# Fitting a minibinder to a charged helical surface

How does a small protein grip a surface rich in glutamate and lysine? Charged side chains are comfortable in water, so a binder must offer them partners while covering the nonpolar surface between them. Here a 67-residue helical minibinder meets such a site on a Fis family transcriptional regulator from Cyanophyceae.

Target sequence: MEPVTLTASAIAVLIATKAFEKTGEKLTESVWNSVEKFLAHLQRKDPKTAEAIAVVAKQPELAQQQPTAYGQQALIEKVENLIQNDRELRKLTEAIQTAVQAQPGAVVNMTKLAEKIGVVNQGTIIGQTNNFSL

Starting binder: SSKKEKARQILSQALNALINFIEVIEEAAKEGDSEEEIQSLMNYAFGYLKEAIEEAIELLKEEEEEQ

Folding the sequences together gives this model.
Amino acid sequence: MEPVTLTASAIAVLIATKAFEKTGEKLTESVWNSVEKFLAHLQRKDPKTAEAIAVVAKQPELAQQQPTAYGQQALIEKVENLIQNDRELRKLTEAIQTAVQAQPGAVVNMTKLAEKIGVVNQGTIIGQTNNFSL
Amino acid sequence: SSKKEKARQILSQALNALINFIEVIEEAAKEGDSEEEIQSLMNYAFGYLKEAIEEAIELLKEEEEEQ
């Protein structure tokens, strides 16, 4: 059994779809400000993905009913693909991740949510930064 | 109350979202995005705001019914 590792894309989508809000844990205004900035830029770059996120936030049952269009894993993969080729959008997801990491316990609770809903994000390109090597 | 606090948070987030969309729309217009692309941004922003206002109103109605 391998531990779930949250990417910036996963964190952004779990918050933007309001999946994490359902856990009852409050996020700081700084986190929400970062997510709202990300959504504005996402709508410009890929309106279909931004619209799907908004739909799931309002109708969470669609994630299970139509997983290819509205599933958490599918939306995370779409965002992950976008940020590989878009520096500005990548910086915005990283800003969300940083803001979440500054909130005690939020990363742990978000990781538990990801495991509960079956989000798999271990194959991402985290090793490309290789920040641990030096 | 919890529902009043949540309604205020939703509206504050909607205002912040609108501010960010205005900035993105202004940059998109400066960079020559098409009228269709700018309209798409505006529609999304107003949809986001509309949904937030509806949710906040519903929370406030539920609060009144519980009292």
């Amino acid at each position: 059994m391998e531990p779930v590792t949250l990417t910036a894309s996963a964190i952004a989508v779990l918050i933007a779809t309001k999946a994490f809000e359902k856990t009852g844990e409050k996020l700081t205004e700084s986190v929400w400000n970062s997510v709202e900035k990300f959504l504005a830029h996402l709508q410009r770059k890929d309106p279909k993905t931004a619209e799907a996120i908004a739909v799931v936030a309002k109708q969470p049952e669609l994630a299970q009913q139509q997983p290819t269009a509205y599933g958490q894993q599918a939306l995370i993969e779409k965002v992950e693909n976008l940020i590989q080729n878009d520096r500005e959008l990548r910086k915005l997801t990283e800003a969300i991740q940083t803001a979440v990491q500054a909130q005690p316990g939020a990363v742990v609770n978000m990781t538990k949510l990801a495991e509960k809903i079956g989000v798999v994000n271990q194959g991402t390109i985290i090793g490309q930064t290789n920040n641990f090597s030096l | 109350s919890s529902k009043k606090e949540k309604a205020r948070q939703i509206l504050s987030q909607a205002l912040n979202a609108l501010i960010n969309f205005i900035e993105v729309i202004e940059e998109a217009a400066k960079e020559g995005d098409s009228e269709e692309e700018i309209q798409s941004l505006m529609n999304y922003a107003f949809g986001y705001l509309k949904e937030a206002i509806e949710e906040a109103i519903e929370l406030l109605k539920e609060e009144e019914e519980e009292q």

All structures and effects described here are computed predictions, not measurements. Each variant is made from the current lead, the best design so far.

## Gln13Arg and Ile19Gly

Problem: Binder Gln13 rests against target Trp32 and Glu36, while binder Ile19 has no stable target contact. What do arginine and glycine do here?

Solution: Computed binding goes up, and this variant becomes the current lead. Arg13 still touches target Trp32. Binder Asn20 gains a hydrogen bond to target Glu36, and binder Tyr44 and Tyr48 reach target Phe20, although binder Lys6 loses its salt bridge. The gain may reflect this broader resettling.

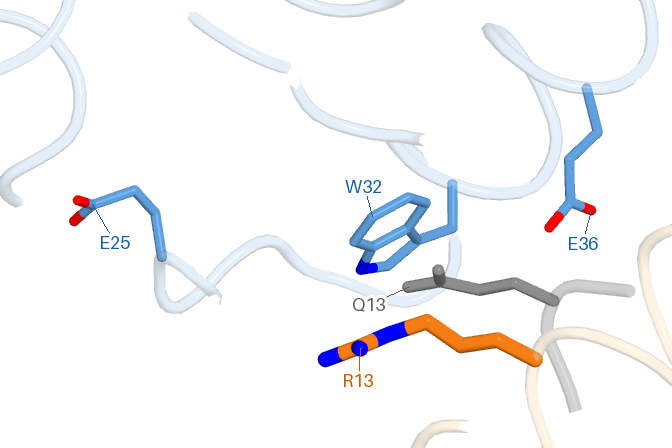
Gln13Arg, with the old side chain gray, the new one orange, and target Glu25, Trp32 and Glu36 blue. Dashes in these pictures mark polar contacts in a single prediction; some don't hold up in repeat predictions, and the text doesn't count them.

## Tyr44Phe and Ala52Phe

Problem: Binder Tyr44 contacts target Phe20, Leu39, Gln43, Ala50 and Glu51, and hydrogen-bonds to that alanine's backbone. Binder Ala52 has no regular partner. How does phenylalanine fare at both?

Solution: The variant comes out ahead in the prediction, and both mutations are kept. Phe44 loses the hydrogen bond but stays against target Phe20, Leu39 and Gln43, while Phe52 reaches target Trp32. Extra nonpolar packing may outweigh the lost bond.

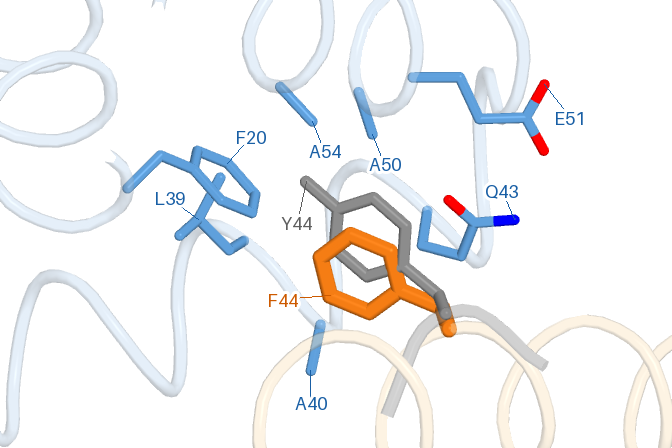
Tyr44Phe among target Phe20, Leu39, Gln43 and Ala50.

## Lys3Tyr, Phe21His, Tyr48Arg and Glu51Asp

Problem: On the binder, Lys3 makes no lasting contact, Phe21 touches target Glu36 and Ala40, Tyr48 touches target Phe20 and Glu36, and Glu51 pairs with target Lys58. What follows from changing all four?

Solution: The variant outperforms in silico and becomes the current lead. Arg48 forms a salt bridge with target Glu36, a plausible though unisolated source of the gain. His21 keeps target Ala40, Asp51 keeps target Lys58, and Tyr3 remains uninvolved.

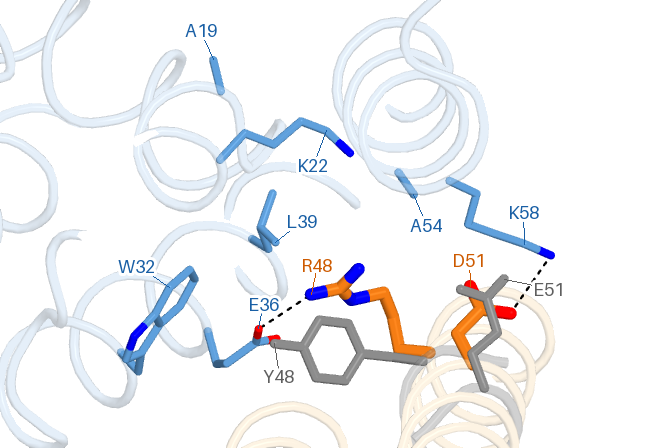
Tyr48Arg and Glu51Asp with target Glu36, Leu39, Ala54 and Lys58.

## Gln9Asn, Asp33Glu, Ser40Trp and Leu41Tyr

Problem: Binder Gln9 grazes target Glu29, and loop residue Asp33 pairs with target Arg44. Ser40 hydrogen-bonds to target Gln43, while Leu41 lies against target Gln43 and Arg44. How do two conservative swaps and two aromatic rings fare?

Solution: Computed binding goes down sharply. Glu33 and Tyr41 keep their partners, but Asn9 loses contact and Trp40 trades the hydrogen bond for target Pro47. The rings may unsettle nearby packing, since binder Ala28 also leaves target Arg44.

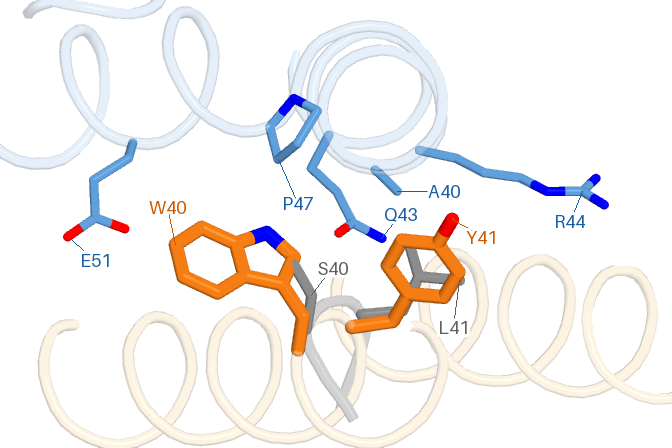
Leu41Tyr and Ser40Trp near target Gln43, Arg44 and Pro47.

## Glu31Leu and Phe44Ile

Problem: Binder Glu31 forms a salt bridge with target Arg44, and binder Phe44 now covers target Leu39, Gln43, Ala50, Glu51 and Ala54. What if both become aliphatic?

Solution: The pair is expected to hurt greatly. Leu31 only brushes target Arg44, and Ile44 retains just target Gln43. Losing both a charge pair and the ring's broad coverage probably explains the drop.

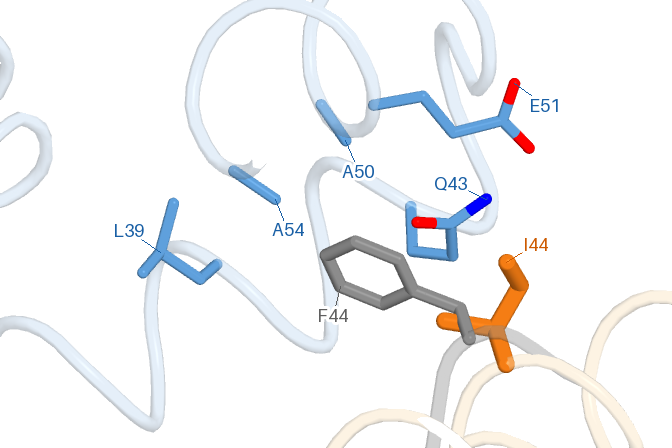
Phe44Ile with target Leu39, Gln43, Ala50, Glu51 and Ala54.

## Ala28Leu, Leu41Phe, Glu54Asp and Glu55Ser

Problem: Binder Ala28 and Leu41 meet target Arg44, the leucine also touching target Gln43. Glu54 skims target Lys58, and Glu55 pairs with target Lys18 near target Glu21. What do larger nonpolar and shorter polar residues bring?

Solution: The variant underperforms in silico. Leu28 scarcely meets target Arg44, Phe41 settles on target Ala40 and Gln43, and Ser55 touches target Phe20. The lost salt bridge and thinner packing on the arginine may outweigh any relief of repulsion.

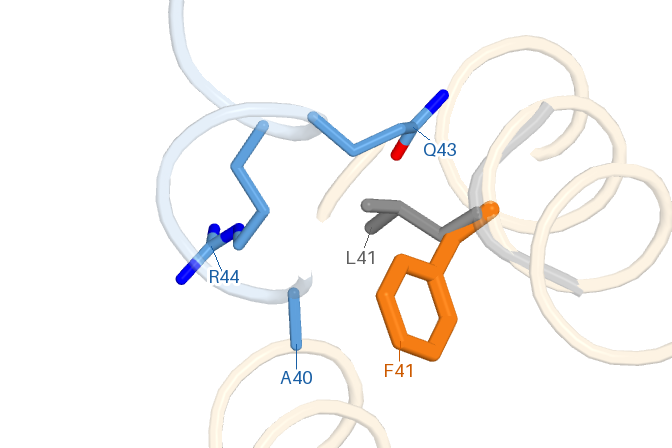
Leu41Phe beside target Ala40, Gln43 and Arg44.

## Arg13Gln and Phe44His

Problem: Binder Arg13 now pairs with target Glu29 and leans on target Trp32, while Phe44 covers the patch around target Leu39. What happens with glutamine and a smaller, polar ring?

Solution: The variant comes out far behind in the prediction. Gln13 keeps target Trp32 but loses the salt bridge. His44 hydrogen-bonds to target Gln43 yet leaves the rest of the patch, suggesting that a polar bond poorly replaces nonpolar coverage.

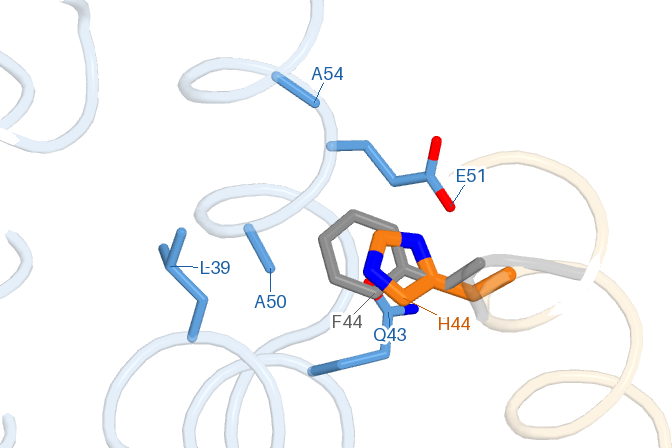
Phe44His with target Leu39, Gln43, Ala50 and Ala54.

## Arg13Tyr and Asn20Lys

Problem: Binder Arg13 engages target Glu29 and Trp32, and Asn20 rests on target Lys37. Does moving the positive charge from position 13 to 20 matter?

Solution: Computed binding is about level, and the current lead stays. Tyr13 keeps target Trp32, and Lys20 keeps target Lys37. The salt bridge to target Glu29 appears dispensable here.

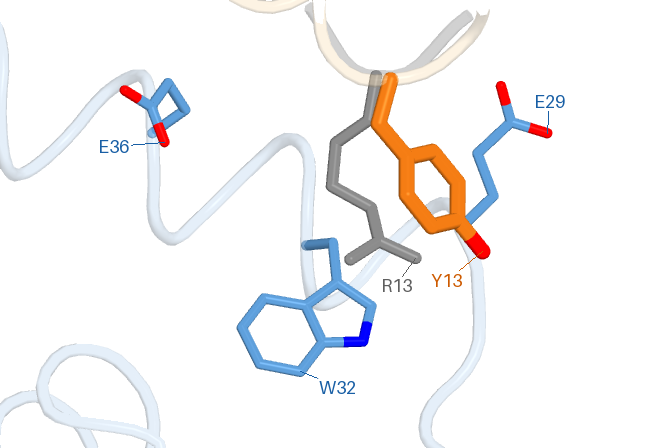
Arg13Tyr near target Glu29, Trp32 and Glu36.

## Asn20Gln, His21Tyr, Ala28Phe and Arg48Gln

Problem: Binder Asn20, His21 and Ala28 touch target Lys37, Ala40 and Arg44 respectively, while Arg48 pairs with target Glu36. What if the first three grow and the last turns neutral?

Solution: The variant underperforms badly in silico. Tyr21 hydrogen-bonds to target Glu36 and Phe28 spreads over target Ala40, His41 and Arg44, but both glutamines make only faint contacts. Binder Val24 and Leu41 lose target Arg44, so displaced packing may compound the missing salt bridge.

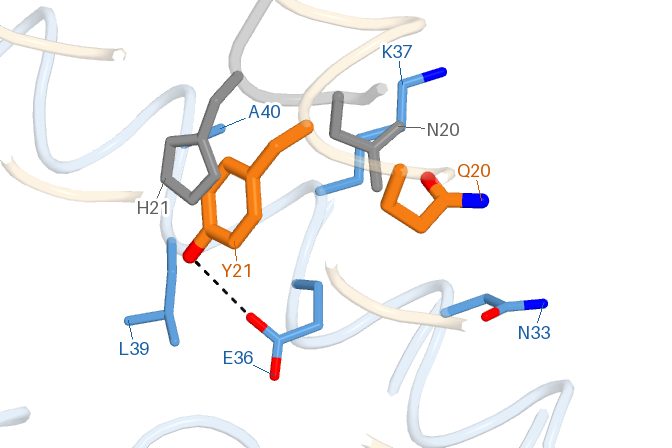
Asn20Gln and His21Tyr with target Asn33, Glu36, Lys37 and Ala40.

## Phe44Leu and Arg48Gln

Problem: Binder Phe44 spans the patch around target Leu39, and Arg48, a helical turn away, pairs with target Glu36. How do leucine and glutamine compare?

Solution: Computed binding goes down steeply. Leu44 reaches only target Gln43, and Gln48 offers target Glu36 a neutral hydrogen bond. Both seem to be weaker versions of the interactions they replace.

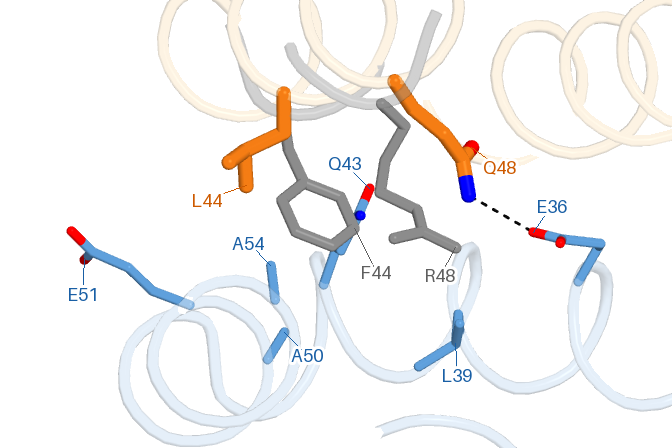
Phe44Leu and Arg48Gln with target Glu36, Leu39 and Gln43.

## Arg13Lys, Leu41Asp, Phe44Ile and Arg48Tyr

Problem: Binder Arg13 meets target Glu29 and Trp32. Along the binder's second helix, Leu41, Phe44 and Arg48 engage a stretch including target Arg44, Gln43 and Glu36. What does replacing them together do?

Solution: The set is expected to hurt severely. The binder cannot be placed reliably, so no new contacts explain the result. Disturbing successive turns of one helix plausibly removes too much support.

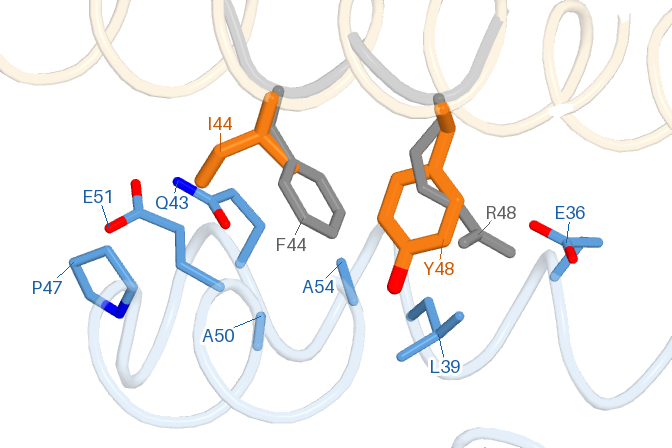
Arg48Tyr and Phe44Ile, overlaid on the earlier design's pose, near target Glu36, Leu39 and Gln43.

## Val24Thr and Phe44Leu

Problem: Binder Val24 nestles against target Ala40, His41 and Arg44, and Phe44 covers target Leu39 and its neighbours. What comes of threonine, a polar lookalike of valine, together with leucine?

Solution: The variant falls far behind in the prediction. Its placement is too uncertain to read contacts from. A hydroxyl in a packed position may add to the cost of losing the ring.

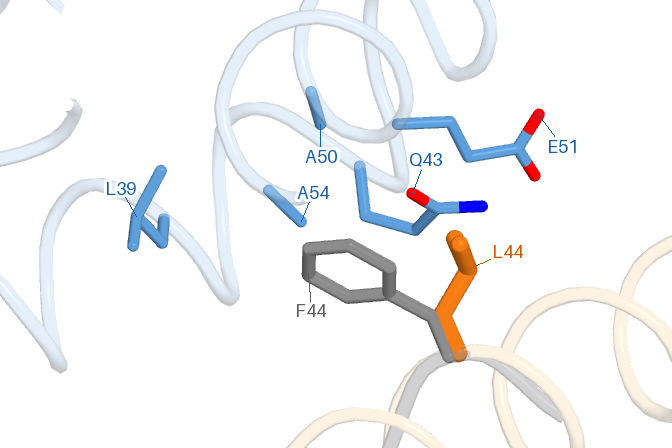
Phe44Leu, overlaid on the earlier design's pose, with target Leu39, Gln43 and Ala54.

## Val24Ile and Glu27Asp

Problem: Binder Val24 touches target Ala40, His41 and Arg44, while Glu27 lies near the like-charged target Glu88. What if the first gains a carbon and the second loses one?

Solution: Computed binding goes down. Ile24 keeps the same partners and Asp27 grazes target Arg44, but binder Ala28 loses that arginine. The contacts explain little, though isoleucine may crowd the site.

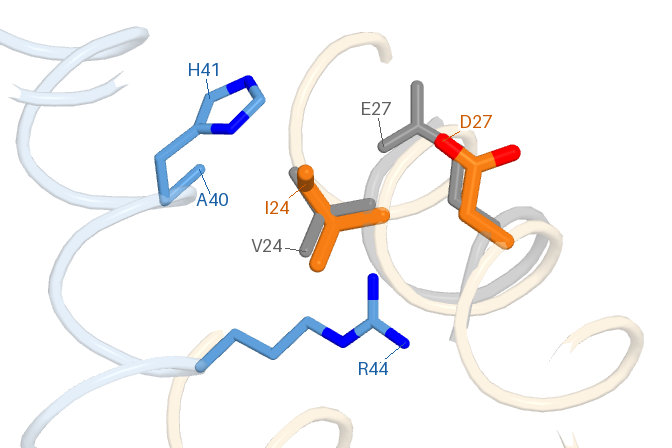
Val24Ile and Glu27Asp beside target Ala40, His41 and Arg44.

## Asp33Val and Asp51Ile

Problem: Binder Asp33 and Asp51 form salt bridges with target Arg44 and Lys58 respectively. What happens when both turn nonpolar?

Solution: The prediction is essentially a tie, so the current lead remains. Val33 only skims target Arg44, and Ile51 brushes target Ala54. Both bridges may be worth little, as is common when water competes for charges.

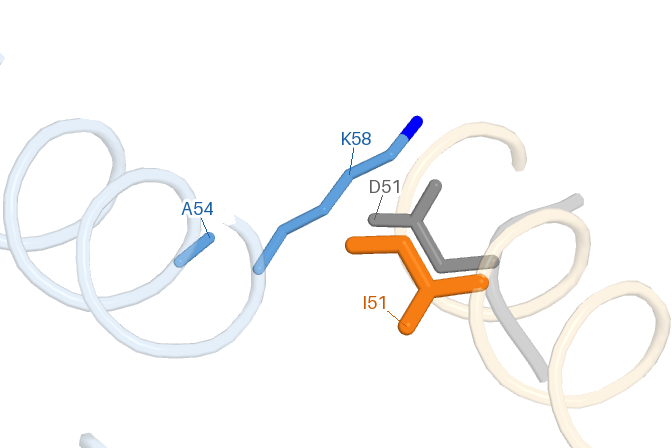
Asp51Ile near target Ala54 and Lys58.

## Ala17Leu, Glu31Gly, Arg48Met and Phe52Gln

Problem: Binder Ala17 and Phe52 now rest against target Glu36, which pairs with binder Arg48. Binder Glu31 pairs with target Arg44. How do four uncharged replacements perform?

Solution: The variant underperforms by a wide margin in silico. Leu17 touches target Glu36 and Gln52 hydrogen-bonds to it, but Met48 makes only glancing contacts and Gly31 none that persist. The lost salt bridges are likely causes, and glycine may also loosen the helix.

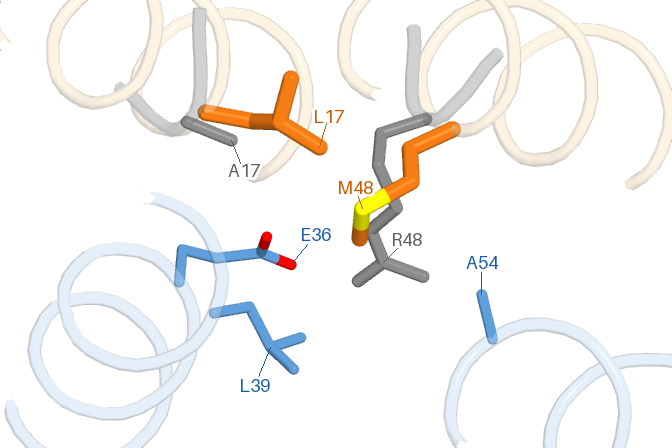
Arg48Met and Ala17Leu with target Glu36, Leu39 and Ala54.

## Arg48Lys and Phe52Thr

Problem: Binder Arg48 pairs with target Glu36, and binder Phe52 lies against it. What do another cation and a smaller neighbour offer?

Solution: These mutations are expected to hurt. Lys48 preserves the salt bridge, but Thr52 loses contact. Charge alone seems insufficient: arginine's broader head, the neighbouring ring, or both may matter.

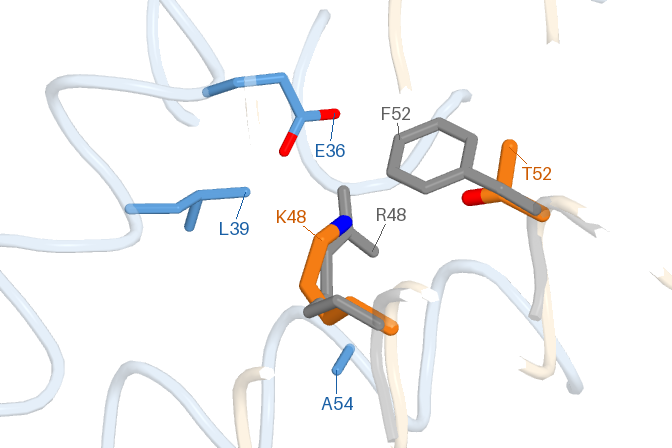
Arg48Lys and Phe52Thr with target Glu36, Leu39 and Ala54.

## Gln9Ala and Glu31Asp

Problem: Binder Gln9 lightly touches target Glu29, and Glu31 pairs with target Arg44. What does shortening both do?

Solution: Computed binding hardly moves, and neither mutation is kept. Ala9 still grazes target Glu29 and Asp31 retains the salt bridge, suggesting that either acid can reach.

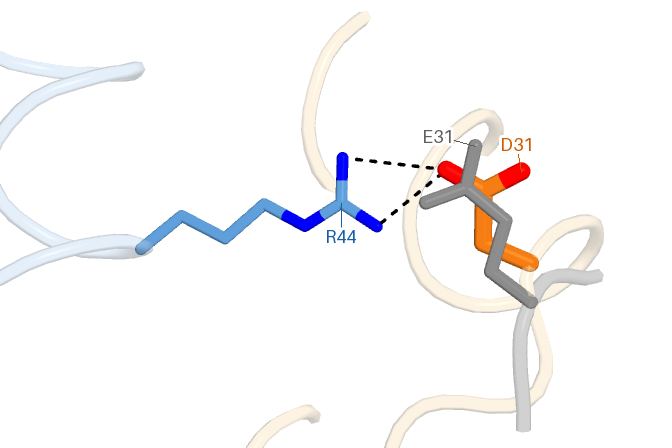
Glu31Asp beside target Arg44.

## What this target wants

The best design is the third variant, whose predicted binding is far above that of the start, with a confidently modelled interface. It carries Lys3Tyr, Gln13Arg, Ile19Gly, Phe21His, Tyr44Phe, Tyr48Arg, Glu51Asp and Ala52Phe.

Final binder: SSYKEKARQILSRALNALGNHIEVIEEAAKEGDSEEEIQSLMNFAFGRLKDFIEEAIELLKEEEEEQ

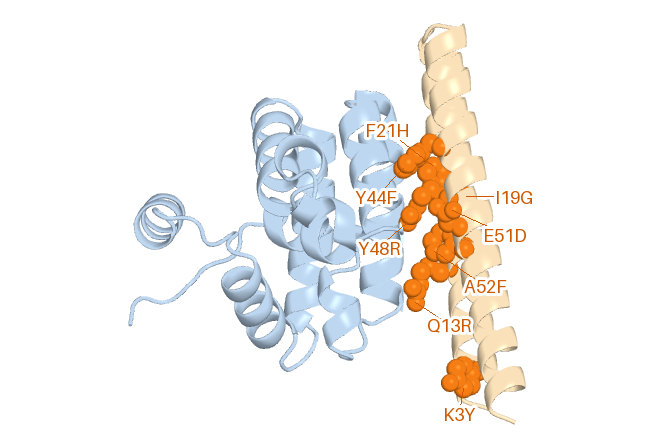
The final complex, with the target pale blue, the binder pale orange, and side chains that differ from the start as orange spheres.

Because mutations always come in groups, lessons about single positions are inferences. The predictions most consistently favor phenylalanine at binder position 44, spread across target Leu39, Gln43, Ala50, Glu51 and Ala54. Every variant with isoleucine, leucine or histidine there falls far behind. They also favor binder Arg48 with Phe52 beside it, giving target Glu36 both a countercharge and packing.

Around target Arg44, the predictions favor modest nonpolar side chains, namely binder Val24, Ala28 and Leu41, plus either acid at position 31. The salt bridges from binder positions 13, 33 and 51 look more negotiable. The changes to avoid, on this evidence, are adding bulk or polarity to that nonpolar cluster, neutralizing binder position 31 or 48, and giving up the phenyl ring at position 44.